Biochemist: A tryptophan in a loop, just past the end of a helix, marks this largely helical site. The target is a VapC family toxin of a type II toxin-antitoxin system from Verrucomicrobiaceae.

Target sequence: MILLDTDHISALQADGGAARDHLLRKMDASEDQDFAVTVISLEEQMRGWLAEIHGELDFTRQVGGYERLAGLTSFYSHWAVVGYTTKAASQTIQLKKAKVRIGTMDLKIASIAKSLNVLLLTANEKDFGQVPGLRRENWLR

Starting nanobody: QVQLVESGGGLVQAEGSLRLSCLVSGDSSNILFMGWYRQAPGKQREFVARIFGTGTTRYADSVRGRFTISKDNSKKTLYLQMGSLQPEDTAVYYCRLTIGRSYWGQGTQVTVSS

Predicted complex (target, then binder):
């Protein structure tokens, strides 16, 4: 199993581009074809669209934000979505005790990946590089 | 739900041609890959050809130059044009569609006689 961070999911959702094409080529060439996402990435994308919708004063301009929010249900229905388990929560506690200073959502994604002992695909080396024993790669470049 | 139905298989003589079709039905937005795999009797299922959502194609070395993968988005159909067929191409051919998880068709038999 290989887990995608939110930046890799966003690249797949884009209409095109070099990062998307590179990611697709790497996914095609991978020996492991069991790709999954976390419920944390779903939460992050929902929060992003909710913030955009609520920041828009013109009700007519909110239409696009709600279309994107509804589109998340279709996108994620085609993925294995990995939950935040008790084992992942224990990893989160251990990382906080080890003074790993990254955002709470990233900490939970890292905790899920560590609890399953799987590869995480992320372009955020700065934050995830601080997590001890996390296997990670960047397939956007 | 996504369903894949292969057709166009059959019996053909060596050096002949066949065109396989795979009709995609159900929710098929955001397709990452579509492709063809084959399984000969007593062998493992092997990669044949793949087409990305971008239109870029990839082929197994054993079929390169003889087979052409294509799609028609308006008909929601994936194709495999097979030329210069050899007895070694005899297999069940499977359509695969990847959105996040993969979906497989039932397979269509291709038999190449010498």

What kind of evidence do we have?

Structural biologist: Every structure and outcome here is computed, and none is measured. Numbering runs sequentially along each chain, without an antibody scheme. Each design is compared with the parent sequence, the best so far.

Biochemist: What do the nanobody edits T54A in CDR2 and R96N in CDR3 do?

Structural biologist: The starting nanobody has no reliable placement on the target, so neither old residue has contacts to describe. This design ranks lower. Its placement is also uncertain, leaving the cause unknown.

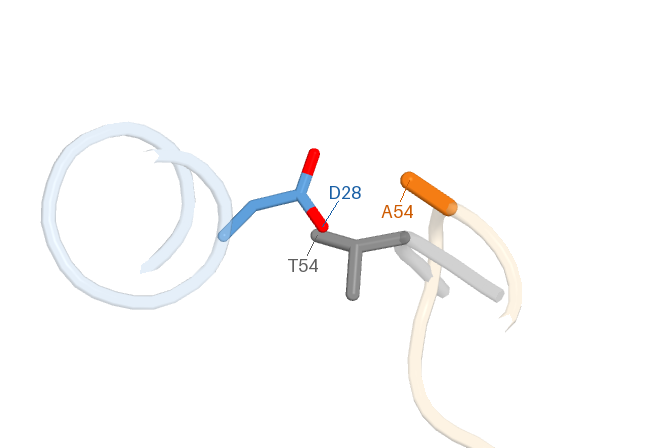
T54A near target D28, with the old binder laid onto the new pose, the old side chain gray, the new one orange and target residues blue. Throughout, dashed lines are the polar contacts of just the one model drawn; a bond that most other predictions lack is treated as absent in the text.

Biochemist: And I31Y, in CDR1?

Structural biologist: I31 has no identifiable partner either. Predicted affinity is about the same, and the binding mode remains unresolved.

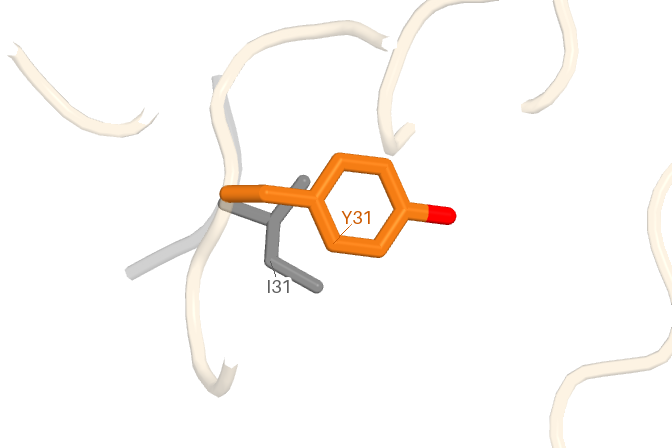
I31Y, with no target residue close enough to draw.

Biochemist: What about R101L, in CDR3?

Structural biologist: The arginine's contacts are unknown. This edit is predicted to improve binding and enters the parent sequence. A credible pose appears, with L101 against target H78, W79 and A80, and a hydrogen bond joining its backbone to that of H78. Leucine probably suits this largely nonpolar patch better than a long, charged side chain.

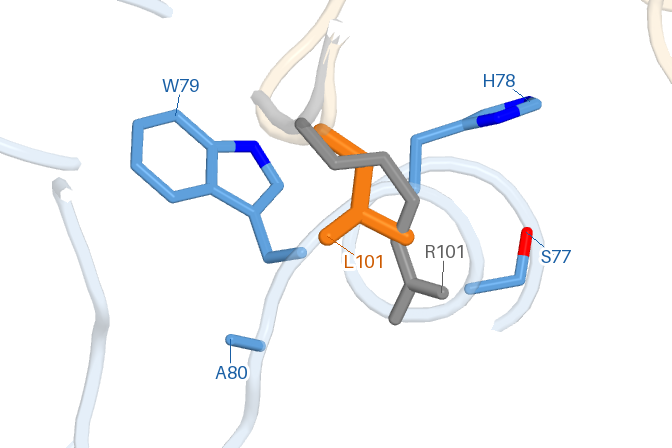
R101L beside target S77, H78, W79 and A80.

Biochemist: How do F33V, F52M, T54Q and Y103N fare together?

Structural biologist: In CDR1, F33 rests on target L24 and D28. In CDR2, F52 also meets D28, while T54 grazes target R20 and D21. In CDR3, Y103 hydrogen-bonds to target H78. Predicted affinity falls sharply, and the pose becomes uncertain. Removing three aromatic rings may strip away packing, but no edit can be singled out.

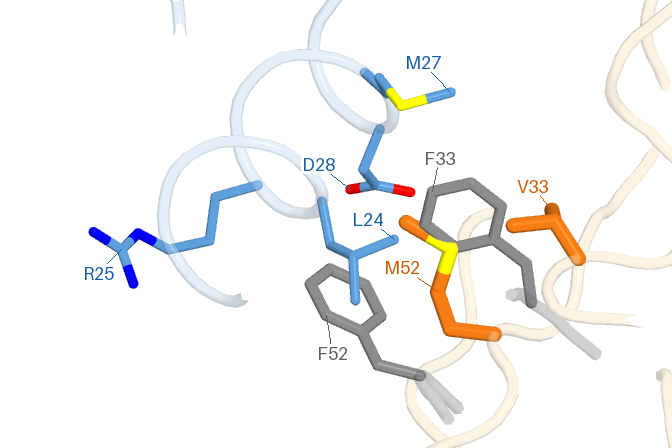
F52M and F33V near target L24, R25, M27 and D28.

Biochemist: And I31F, R96Y, G100K and L101I?

Structural biologist: I31 brushes target R20, R96 target Q33, and G100 target H78 and W79, where L101 is seated. The design ranks far lower and cannot be placed reliably. Added bulk could crowd the interface, or isoleucine's branching could disturb the backbone bond.

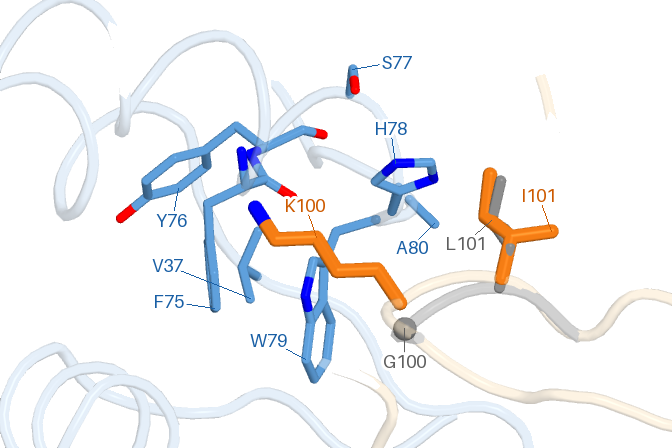
L101I and G100K laid onto the parent's pose, near target residues including H78, W79 and A80.

Biochemist: What follows from S29E, F52Y, G100I and Y103I?

Structural biologist: S29, in CDR1, skims target S74. F52 lies against target D28, and G100 and Y103 both reach target H78. This design is predicted to bind much more weakly, with no dependable pose. Losing the tyrosine's hydrogen bond or the glycine's flexibility might contribute.

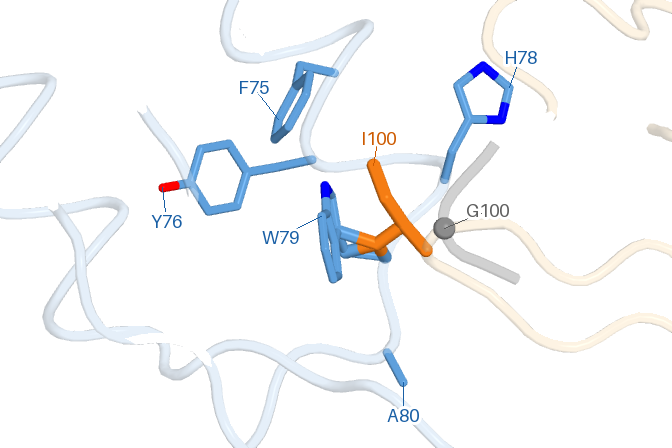
G100I near target F75, Y76, H78, W79 and A80.

Biochemist: How about D27N, N30I, I99V and L101V?

Structural biologist: In CDR1, D27 hydrogen-bonds to target S74 and H78, and N30 just reaches target F75. In CDR3, I99 and L101 both press on target H78. Predicted affinity is far lower, and the new contacts are unresolved. The shorter valines may cover the histidine poorly, though the CDR1 edits could also matter.

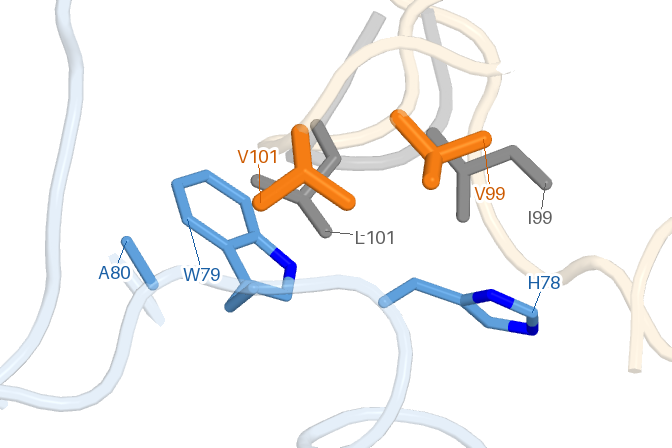
L101V and I99V beside target H78, W79 and A80.

Biochemist: And F52K with I99N?

Structural biologist: F52 leans on target D28, and I99 on target H78. The pair is predicted to impair binding severely, and no clear pose emerges. Lysine could in principle pair with the aspartate, but replacing two hydrophobic side chains with polar ones may cost too much packing.

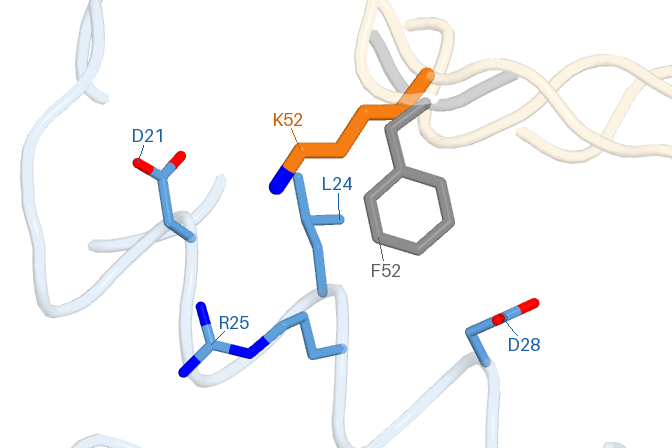
F52K laid onto the parent's pose, near target D21, L24, R25 and D28.

Biochemist: What happens with D27Y, T54L, L101Y and Y103R?

Structural biologist: D27, L101 and Y103 all hydrogen-bond to target H78, while T54 lightly contacts target R20 and D21. The design ranks far lower. Its placement is uncertain, perhaps because so much changes around the histidine at once.

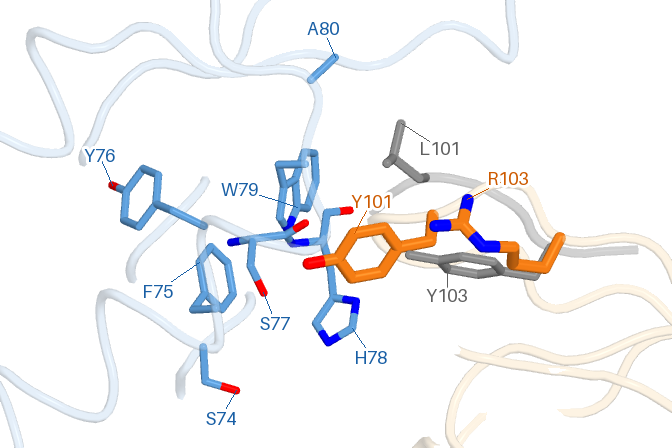
L101Y and Y103R laid onto the parent's pose, beside target S74 through A80.

Biochemist: And T54V with G100P?

Structural biologist: Both old residues make only glancing contact, T54 with target R20 and D21, G100 with target H78 and W79. Predicted affinity falls steeply, leaving no trustworthy pose. Proline restricts the backbone and might distort CDR3 beside L101, although the valine's share is unknown.

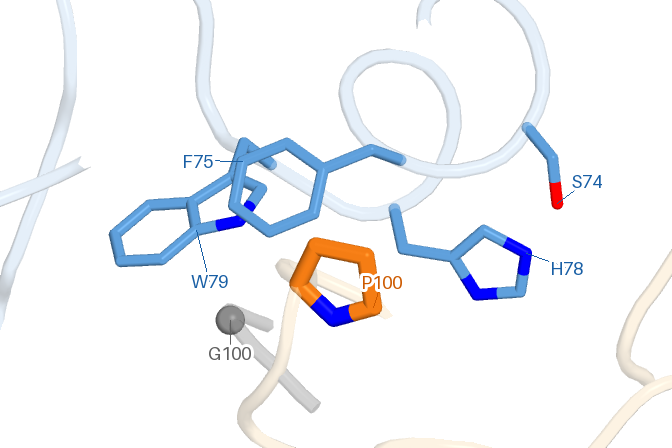
G100P near target S74, F75, H78 and W79.

Biochemist: What of S29F, R50M, G100K and Y103V?

Structural biologist: R50, in CDR2, forms a salt bridge with target D28, and Y103 bonds to target H78. S29 grazes target S74, and G100 target H78 and W79. The design is predicted to bind far more weakly. Its contacts cannot be assigned, but methionine and valine cannot supply those two polar interactions, a plausible cost.

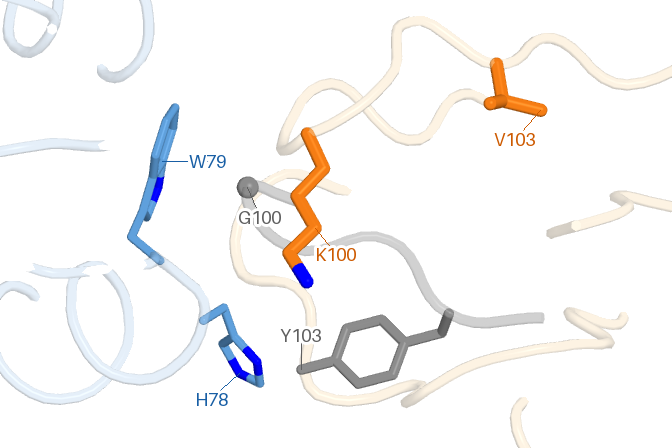
G100K and Y103V near target H78 and W79.

Biochemist: And R50E alone?

Structural biologist: R50 lies against target D28 and pairs with its charge. Predicted affinity is lower, and the pose is no longer reliable. Glutamate probably turns attraction into repulsion, and here the loss traces to one position.

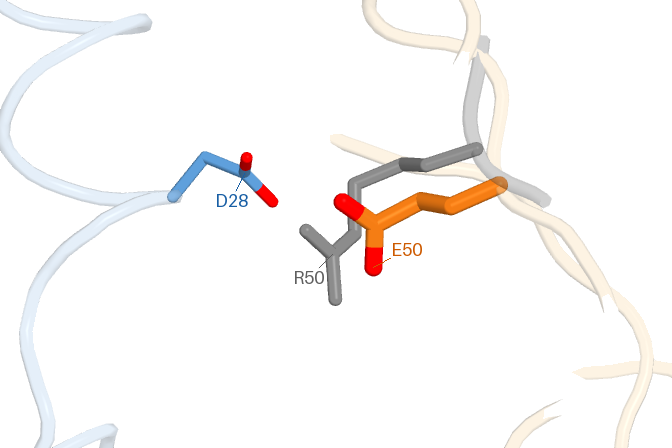
R50E near target D28.

Biochemist: How do L32Y and L101F fare?

Structural biologist: L32, in CDR1, nestles among target L12, L24 and W79, and L101 meets the same tryptophan. This design ranks much lower, with no settled placement. Either ring may be too large for a space that accommodates leucine.

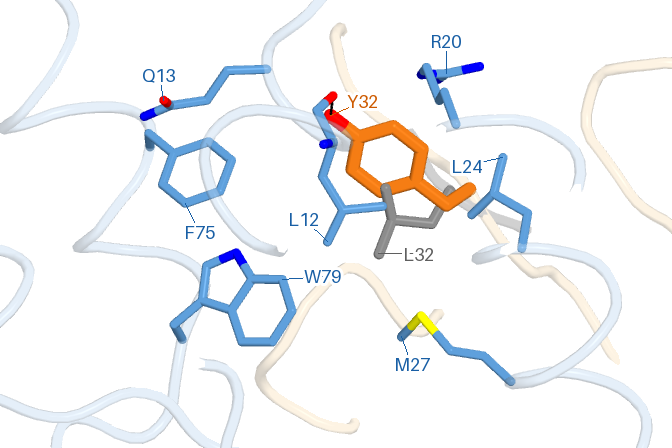
L32Y among target residues including L12, L24, F75 and W79.

Biochemist: What about F52Y, T54R, I99Q and L101T?

Structural biologist: F52 contacts target D28, T54 brushes target R20 and D21, and I99 and L101 rest on target H78. Predicted affinity falls, though the pose stays well defined. Y52 hydrogen-bonds to target D28, R54 to the backbone of target D15, Q99 to target H78, and T101 to the backbone of target H78 and A80. Binder S29 and N30 gain hydrogen bonds too, but D27 loses its own and L32 leaves target L24. The added bonds may not repay those losses and the cost of removing water from polar groups.

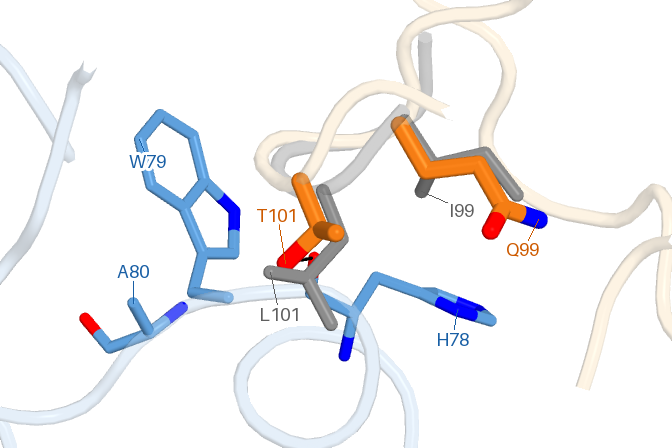
L101T and I99Q beside target H78, W79 and A80.

Biochemist: And D27T with I99L?

Structural biologist: D27 bonds to target S74 and H78, and I99 sits against that histidine. This design is predicted to bind much more tightly and becomes the parent sequence. T27 only grazes H78, while L99 keeps the packing and adds a hydrogen bond from its backbone to target W79. CDR1 gains bonds from S29 to target S74, from N30 to the backbone of target L12, and from the I31 backbone to target R20. Packing is lost between R50 and target D28, and between L101 and target A80. Leucine branches farther from the backbone than isoleucine, which may let CDR3 settle better, but the two edits cannot be separated.

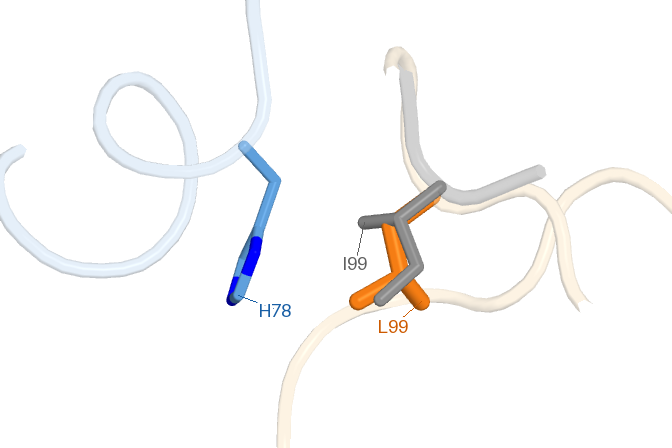
I99L beside target H78.

Biochemist: What do T27D, F52L, G53A and T56E do?

Structural biologist: In this parent, T27 skims target H78 and F52 covers target L24, R25 and D28. Also in CDR2, G53 lightly meets target R20, D21 and L24, and T56 just reaches target R25. Predicted affinity rises, and all four edits are kept. E56 forms a salt bridge with R25, L52 retains R25 and D28, and A53 brushes R20 and L24. The restored D27 bonds to target S74, and binder T54 now rests on target D21 and L24, while the S29 and I31 bonds disappear. The new charge pair is a plausible contributor, though no design isolates it.

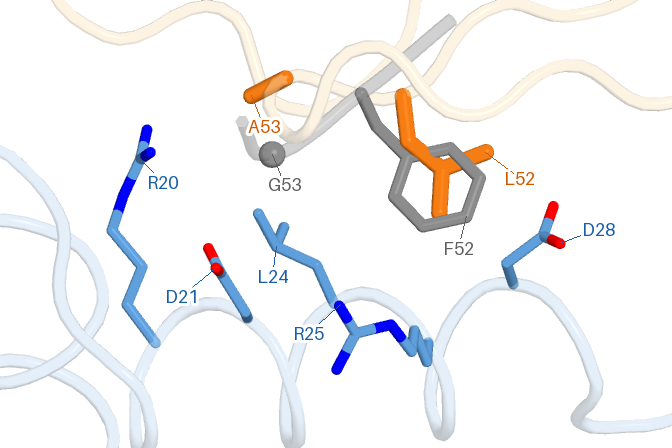
F52L and G53A near target R20, D21, L24, R25 and D28.

Biochemist: Which design is best overall?

Structural biologist: That one, which differs from the start by F52L, G53A, T56E, I99L and R101L. It ranks far higher than the starting nanobody, and its interface is modelled with confidence.

Final sequence: QVQLVESGGGLVQAEGSLRLSCLVSGDSSNILFMGWYRQAPGKQREFVARILATGETRYADSVRGRFTISKDNSKKTLYLQMGSLQPEDTAVYYCRLTLGLSYWGQGTQVTVSS

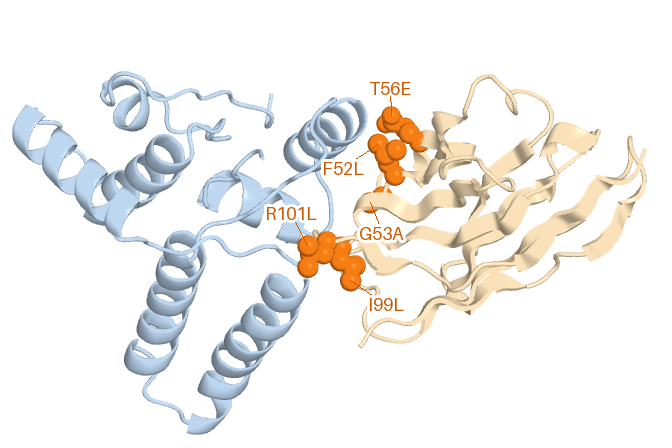
The final complex, with the target pale blue, the binder pale orange and side chains that differ from the start as orange spheres.

Biochemist: So what does this target want from a binder?

Structural biologist: The predictions favor leucines at binder positions 99 and 101, covering target H78 and making backbone hydrogen bonds to H78 and W79, with binder Y103 also bonding to the histidine. Among the gains, only R101L is isolated.

In CDR1, they favor keeping hydrophobic L32 and F33 against the target patch of L12, L24, M27 and W79. Binder N30 meets target F75 and D27 bonds to target S74, though threonine also serves at 27. In CDR2, they favor complementary charges, with R50 and R58 facing target D28 and E56 facing target R25, and packing from binder L52 and T54 alongside.

They disfavor an acid at binder position 50 and arginine at 101. With less certainty, because the edits come in groups, they also disfavor replacing G100 or Y103, aromatic rings at 32 or 101, and polar side chains at 99, even where these add hydrogen bonds.